Interviewer: The target is a MoaD/ThiS family protein from Bacillaceae.

Target sequence: MSVQITFSGSLVNQSTPEVWNVLEEEFESVILLLKKEKPSLYKKIIDSNGNFRSFVGVYLNGTQLEGHFKDIKLRQNDEVLFIGSVAGG

Starting nanobody, numbered sequentially: QVQLVESGGGLVQAGGSLRLSCAASGFTGEVFLLRWYRQAPGKEREWVAAINVITGSTYYADSVKGRFTISRDNAKNTVYLQMNSLKPEDTAVYYCNVLGFDEGGRLRDYWGQGTQVTVSA

Predicted structure:
């Protein structure tokens, strides 16, 4: 089974969340896939220094990732949740 | 006003069971995660379990896997933690947590006041 990636509706400009199913085994590979396939969404999530933007919360299986994602491994049925604050803060 | 009210804590012997409840009300924005945390005296608060509201998937800390079950009752806006095979090491104040948007669209953690669980040897 794959890893499930959820983007809040606010990040994808939709009323409902968007969900991807991917076969990546490393969190950094998810970020690279995002950069390649959806560069506008990537720029909403990752700042020019390669860190998560302050208005974006990122959660692995309900636990927040604190802005570093190098060396994070993903397992079958893991879930990553990206949430963008609506107010833009 | 957002309110989280925990109940169900108490004193139980090792090997016993307890079911914690968290009644949630007053949310006007989208909710993403429902979680339980705990804090033992002199220790940092630690994560115990989570539900992803969007997918319904549940997750557990390694220390409680196979013993604890998080669930929710959508009709009652209530989150539960069924705790089985309790150990003295599970003694802590248990906190309900909700991650969601406030009325301004900002992502916030909401916390209950906690309920004490004491597991005697």
């Amino acid at each position: 089974m794959s890893v499930q990636i959820t983007f809040s509706g606010s990040l994808v400009n939709q009323s409902t969340p968007e969900v991807w199913n991917v076969l990546e085994e490393e969190f950094e590979s998810v970020i690279l896939l995002l950069k390649k396939e959806k560069p506008s969404l990537y720029k909403k999530i990752i700042d020019s220094n390669g860190n998560f933007r302050s208005f974006v919360g990122v959660y692995l299986n309900g636990t927040q990732l604190e802005g570093h994602f190098k060396d994070i491994k993903l397992r079958q049925n893991d879930e990553v949740l990206f949430i963008g604050s609506v107010a833009g803060g | 006003q957002v309110q989280l009210v925990e109940s169900g804590g108490g004193l139980v012997q090792a090997g016993g069971s307890l079911r914690l409840s968290c009644a949630a009300s007053g949310f006007t924005g989208e909710v993403f995660l429902l979680r339980w945390y705990r804090q033992a005296p002199g220790k940092e608060r630690e994560w115990v379990a989570a539900i992803n509201v969007i997918t319904g998937s549940t997750y557990y800390a390694d220390s409680v896997k196979g013993r604890f079950t998080i669930s929710r009752d959508n009709a009652k806006n209530t989150v539960y933690l069924q705790m089985n095979s309790l150990k003295p090491e599970d003694t802590a104040v248990y906190y309900c947590n909700v991650l969601g948007f406030d009325e301004g669209g900002r992502l916030r953690d909401y916390w209950g006041q906690g309920t004490q669980v004491t597991v005697s040897a």

Designer: All structures and binding effects here come from computation rather than measurement.

Interviewer: The first candidate combines Leu33His in CDR1 with Tyr59Val in CDR2. What do the original residues touch?

Designer: Leu33 lies against the target's Tyr59, Gly62 and Leu81, while the binder's own Tyr59 contacts target Asn61 and hydrogen-bonds to Glu79. Predicted binding is far weaker, with no reliable pose. Polar histidine may suit that greasy patch poorly, and valine has less reach than tyrosine, but their effects can't be separated.

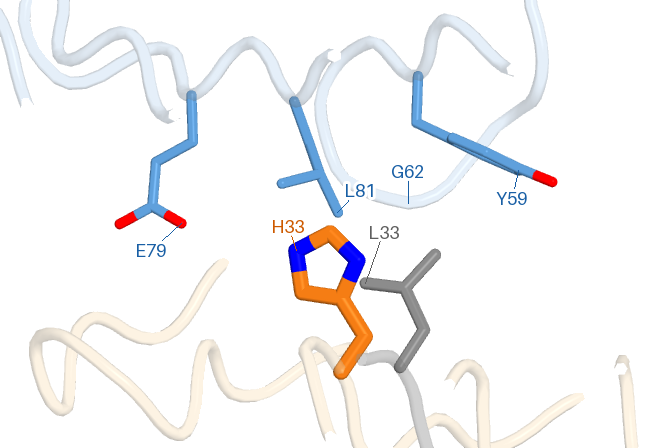
Leu33His near target Tyr59, Gly62, Glu79 and Leu81, with the old side chain gray, the new one orange and target residues blue. Dashes in these pictures mark polar contacts in a single prediction; a bond that most other predictions lack is treated as absent in the text.

Interviewer: What about Phe101Asp, in CDR3?

Designer: Phe101 covers the target's Ile83, Gly84 and Val86. The substitution is predicted to diminish binding sharply, and the complex can't be modelled with confidence. Burying a charge against this nonpolar surface is probably costly.

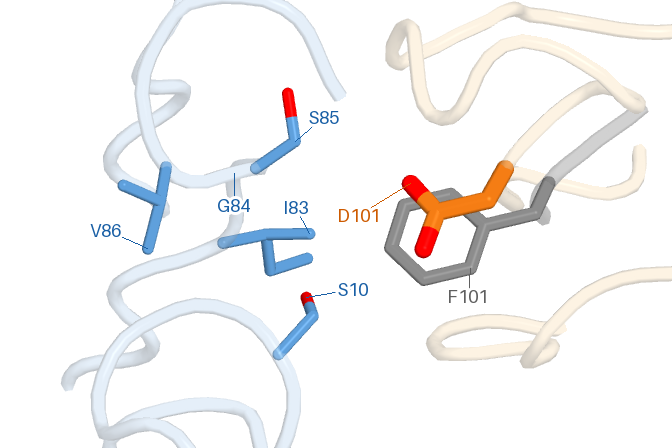
Phe101Asp beside target Ile83, Gly84 and Val86.

Interviewer: And Leu33Ser with Arg35Trp, both in CDR1?

Designer: Leu33 meets the target's Tyr59, Gly62 and Leu81, and Arg35 hydrogen-bonds to the Gly62 backbone. The predicted effect is strongly negative, leaving no dependable pose. Serine offers little hydrophobic surface, and rigid tryptophan is unlikely to reproduce arginine's bond. Either could be responsible.

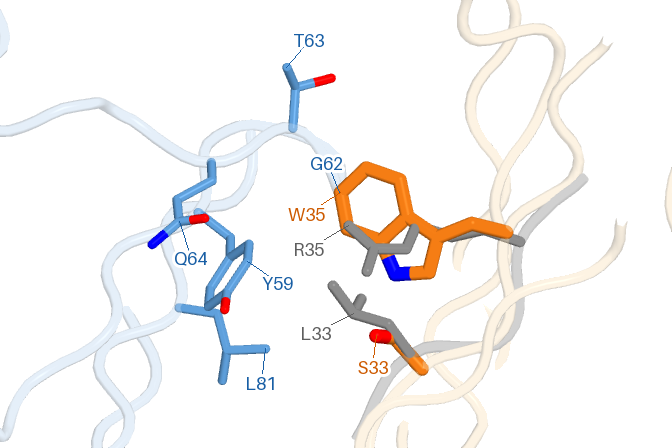
Arg35Trp and Leu33Ser overlaid on the parent's pose, near target Tyr59, Gly62 and Leu81.

Interviewer: How does Arg35Leu fare alongside Ser57Asp in CDR2?

Designer: Both original residues make hydrogen bonds, Arg35 to the target's Gly62 backbone and Ser57 to its Glu79. This is a much poorer predicted binder, with no trustworthy placement. Leucine's side chain can't donate a hydrogen bond, and aspartate might repel Glu79.

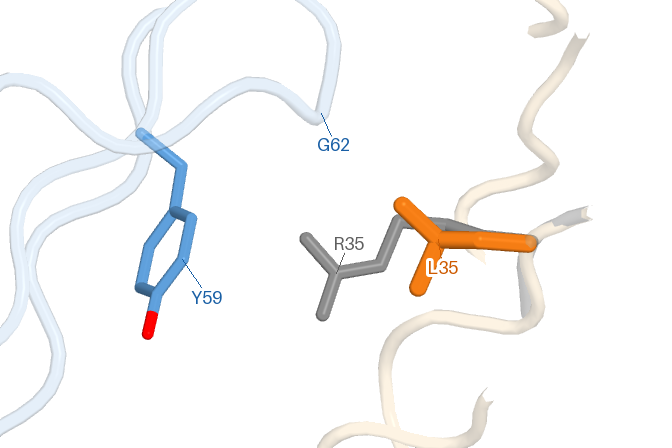
Arg35Leu overlaid on the parent's pose, near target Tyr59 and Gly62.

Interviewer: Suppose Ala50Leu in CDR2 is paired with Leu99Pro in CDR3.

Designer: Ala50 only grazes the target's Asn61 and Gly62, and Leu99 rests on its Tyr59. The pair is computed to be unfavorable. Leu50 settles against Gly62 and Pro99 still touches Tyr59. Despite some new contacts elsewhere, binder Phe101 and Gly105 both lose hold of target Val86, so proline may be reshaping CDR3.

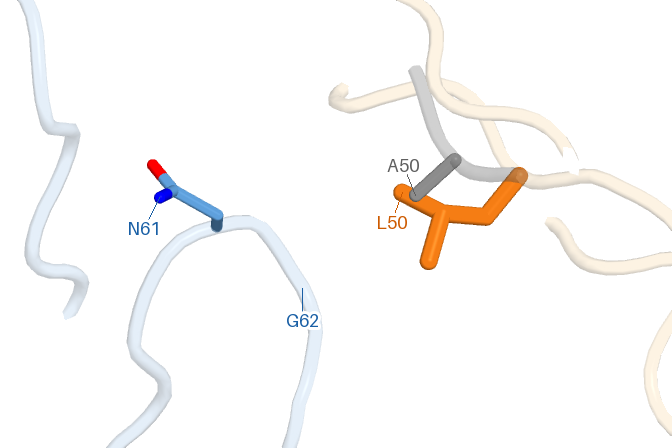
Ala50Leu beside target Asn61 and Gly62.

Interviewer: What happens with Arg35Gly and Ala50Phe?

Designer: These replace the residue bonded to the target's Gly62 backbone and the alanine brushing Asn61 and Gly62. Predicted binding is much weaker, and no convincing complex emerges. Glycine gives up arginine's bond, while phenylalanine may crowd the target's loop.

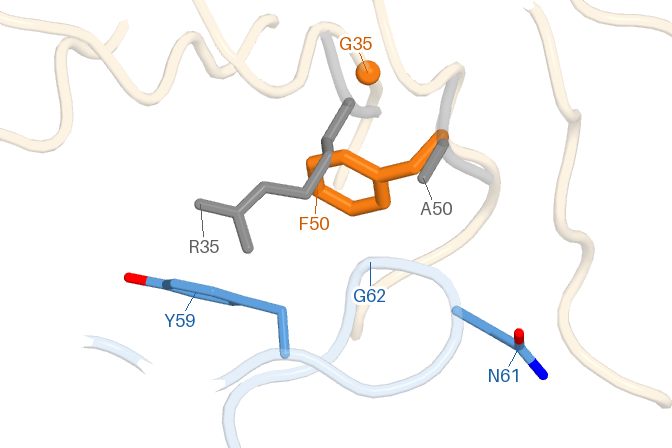
Ala50Phe and Arg35Gly overlaid on the parent's pose, near target Tyr59, Asn61 and Gly62.

Interviewer: Further along CDR3, what about Gly105Ala with Leu107Gly?

Designer: Gly105 forms a backbone-to-backbone hydrogen bond with target Val86. Leu107 leans on target Tyr59 and Ile83, and its backbone bonds to Ser85. The combination is computed to be highly unfavorable, with the pose left uncertain. Removing leucine sacrifices nonpolar contact, and moving a glycine could alter the loop shape that supports those bonds.

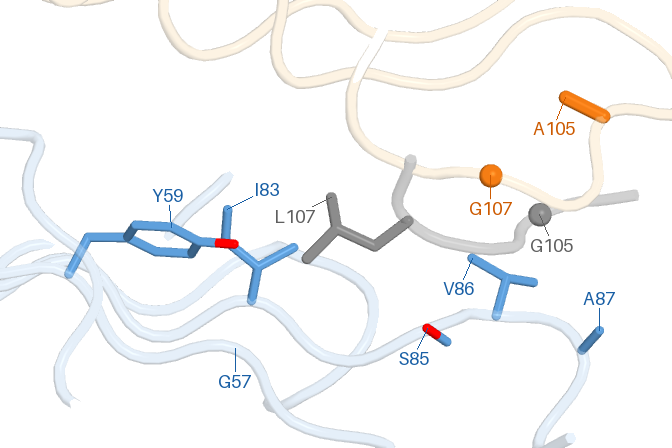
Leu107Gly and Gly105Ala overlaid on the parent's pose, near target Tyr59, Ile83, Ser85 and Val86.

Interviewer: And Leu99Tyr alone?

Designer: Leu99 sits against the target's Tyr59. Tyrosine here is predicted to diminish binding greatly. There is no reliable pose to inspect, but the space may be too tight for an aromatic ring.

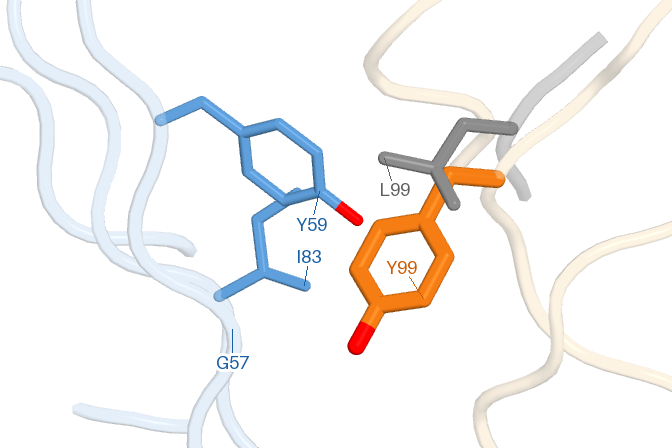
Leu99Tyr near target Gly57, Tyr59 and Ile83.

Interviewer: How about Tyr59Asp together with Phe101Val?

Designer: The binder's Tyr59 touches target Asn61 and bonds to Glu79, and Phe101 spans Ile83, Gly84 and Val86. The predicted effect is negative and large, without a credible pose. Aspartate would bring like charges together near Glu79, and valine covers less than phenylalanine, though neither is tested alone.

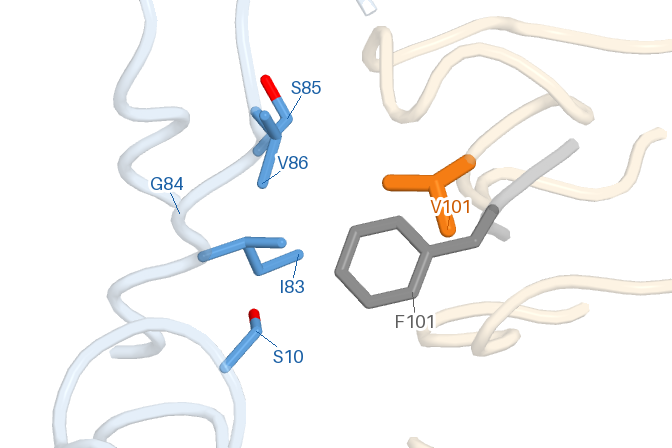
Phe101Val beside target Ile83, Gly84 and Val86.

Interviewer: What comes of Phe32Gly in CDR1 plus Ile54Arg in CDR2?

Designer: Phe32 contacts the target's Ser8 and Ile83, and Ile54 its Thr6 and Pro17. The candidate is a far poorer predicted binder and can't be placed confidently. Losing the ring, or putting a long charged side chain against uncharged residues, could each explain that.

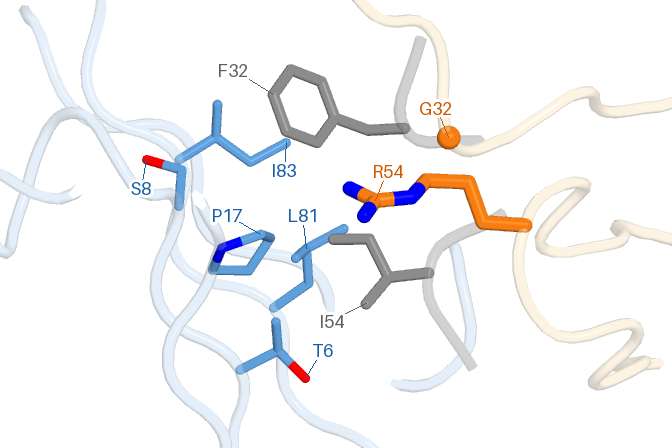
Ile54Arg and Phe32Gly overlaid on the parent's pose, near target Thr6, Ser8, Pro17 and Ile83.

Interviewer: Take Asn52Gln and Thr55Trp, both in CDR2.

Designer: Asn52 and Thr55 each hydrogen-bond to the target's Glu79, and Thr55 also nestles against it. Together the substitutions are predicted to boost binding, so this becomes the parent. Gln52 lightly touches target Thr6 and Leu81, while Trp55 bonds to Thr6 and lies on Val19. These contacts may offset the lost bonds to Glu79, but neither substitution can be credited alone.

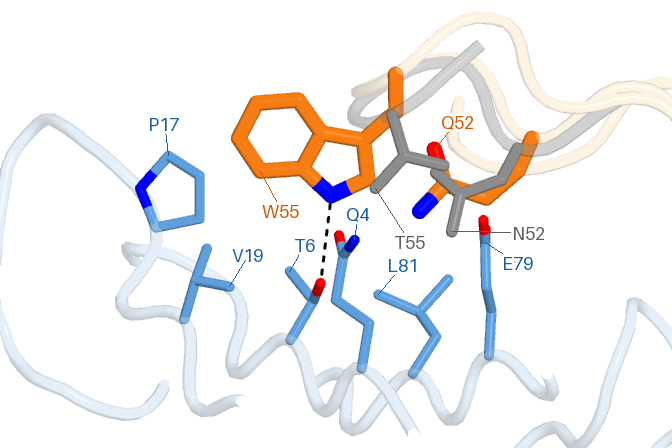
Thr55Trp and Asn52Gln near target Thr6, Val19, Glu79 and Leu81.

Interviewer: On that parent, what does Tyr59Phe do?

Designer: The binder's Tyr59 now contacts target Asn61, Gly62 and Glu79, still hydrogen-bonding to the last. Predicted binding is stronger, and Phe59 is carried forward. The ring stays against Asn61 and Glu79 without that bond. Elsewhere, binder Leu33 regains a contact with target Leu81 that the previous step had lost, and Arg106 reaches target Ala87. The ring seems to matter more than the hydroxyl, whose removal may let the surfaces settle together.

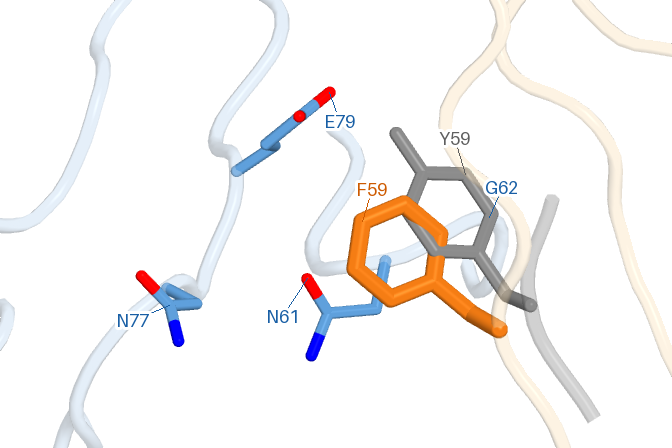
Tyr59Phe beside target Asn61, Gly62 and Glu79.

Interviewer: What about Trp55Thr, a reversion, with Leu99Ile?

Designer: In this parent, Trp55 bonds to the target's Gln4 and Thr6 and rests on Gln4 and Val19, while Leu99 touches target Tyr59. The predicted effect is positive, making this the new parent. Thr55 recovers its bond and contact with Glu79, and Ile99 remains on Tyr59. Binder Gln52 now meets Leu81 and Ile54 returns to Thr6, though Leu107 leaves target Tyr59. Tryptophan is evidently dispensable, and CDR2 may fit more closely without it, but isoleucine could also contribute.

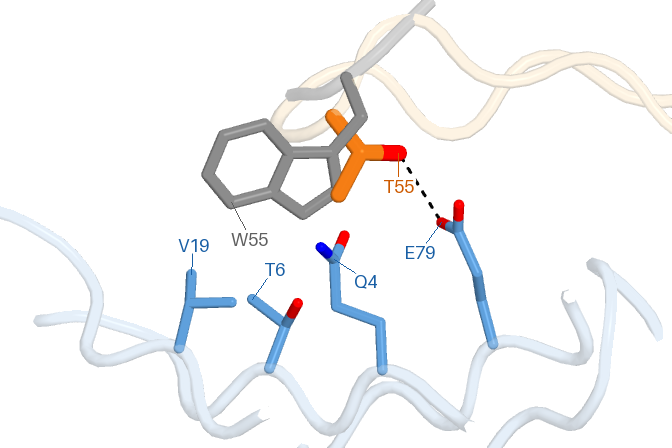
Trp55Thr near target Gln4, Thr6, Val19 and Glu79.

Interviewer: And Phe59Tyr with Leu107Pro?

Designer: Phe59 lies on the target's Asn61 and Glu79. Leu107 contacts Ile83 and bonds to Ser85 through its backbone. The pair is computed to be very unfavorable. The restored tyrosine bonds to Glu79, but binder Thr55 loses that residue. Pro107 touches target Phe55, Val56, Gly57 and Ile83 without the Ser85 bond, and binder Phe101 comes off Ile83. Proline lacks a backbone NH and may displace CDR3, while the earlier comparison also favors phenylalanine at 59.

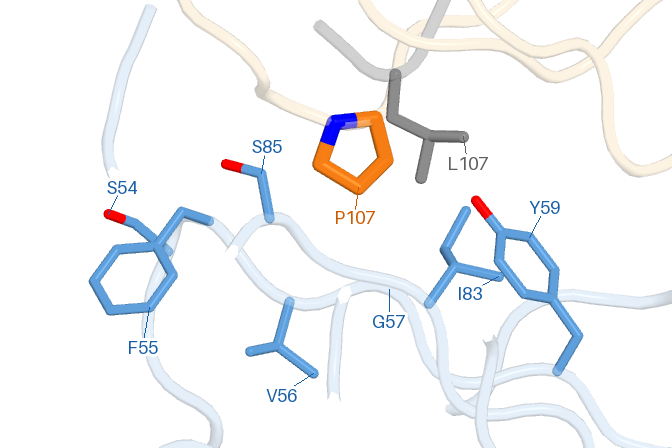
Leu107Pro near target Phe55, Val56, Gly57, Ile83 and Ser85.

Interviewer: How do Ser57Thr and Leu107Asn compare with the parent?

Designer: Ser57 hydrogen-bonds to target Glu79, and Leu107 has its Ile83 contact and backbone bond to Ser85. They make a much poorer predicted binder. Thr57 keeps the Glu79 bond and adds close contact. Asn107 still touches Ile83, but bonds to the backbone of target Phe55 and no longer to Ser85. That shift looks the likelier cause, although it isn't isolated.

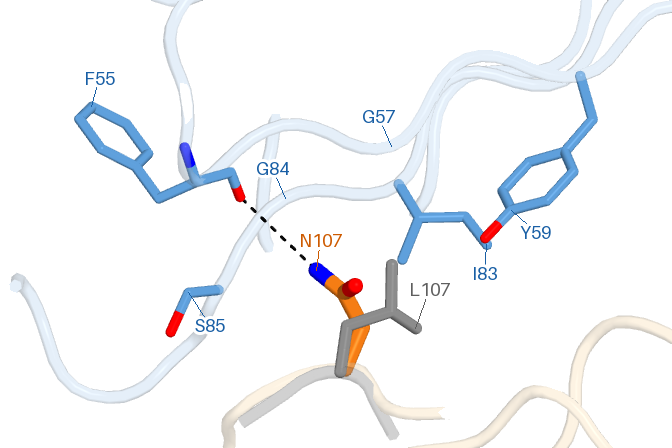
Leu107Asn near target Phe55, Ile83 and Ser85.

Interviewer: What if Phe59Tyr accompanies Phe101Asp?

Designer: Phe59 contacts the target's Asn61 and Glu79, and Phe101 now covers Ser10 as well as Ile83, Gly84 and Val86. Predicted binding is far weaker, with no dependable pose. This echoes Phe101Asp alone, so the charge replacing that ring is probably the main problem.

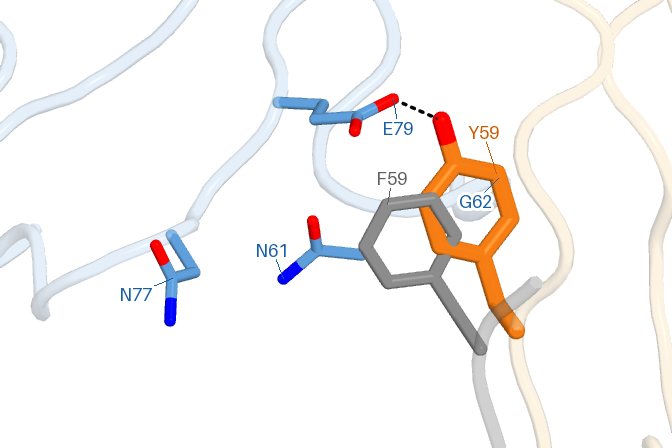
Phe59Tyr beside target Asn61, Gly62 and Glu79.

Interviewer: And Arg35Ile by itself?

Designer: Arg35 still hydrogen-bonds to the target's Gly62 backbone. Isoleucine is predicted to diminish binding severely, and no clear pose remains. This isolates position 35 and suggests that arginine's long, hydrogen-bonding side chain matters, consistent with every other candidate that replaces it.

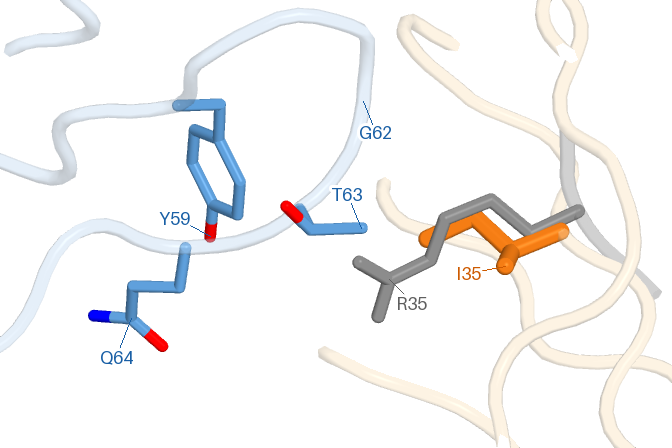
Arg35Ile overlaid on the parent's pose, near target Tyr59, Gly62, Thr63 and Gln64.

Interviewer: Which design is best overall?

Designer: The one carrying Asn52Gln, Tyr59Phe and Leu99Ile, with Thr55 restored. It is a far better predicted binder than the start, and its interface is modelled with confidence.

Final sequence: QVQLVESGGGLVQAGGSLRLSCAASGFTGEVFLLRWYRQAPGKEREWVAAIQVITGSTFYADSVKGRFTISRDNAKNTVYLQMNSLKPEDTAVYYCNVIGFDEGGRLRDYWGQGTQVTVSA

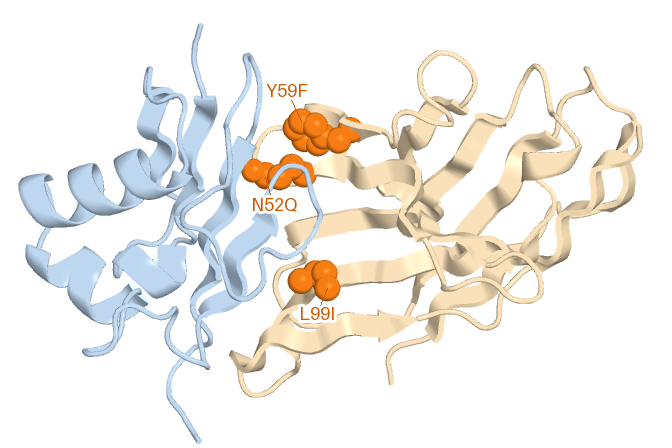
The final complex, with the target pale blue, the binder pale orange and side chains that differ from the start as orange spheres.

Interviewer: So what does this target want from a binder?

Designer: The predictions favor hydrophobic cover for its exposed strands: binder Phe32 and Leu107 on Ile83, Phe101 across Ile83, Gly84 and Val86, Leu33 on Tyr59 and Leu81, and Ile54 on Thr6 and Pro17. Position 99 suits isoleucine or leucine against the target's Tyr59, and binder position 59 prefers phenylalanine to tyrosine.

Around that core, they favor Arg35 bonding to the target's Gly62 backbone, small hydroxyl side chains at 55 and 57 facing Glu79, and Gln52 beside Leu81. CDR3 does best when the backbones of Gly105 and Leu107 keep their bonds to target Val86 and Ser85.

The clearest things to avoid are aspartate at 101, tyrosine at 99 and replacing Arg35. Paired substitutions also argue, less directly, against prolines in CDR3, acidic residues near target Glu79, and shrinking the hydrophobic side chains or making them polar.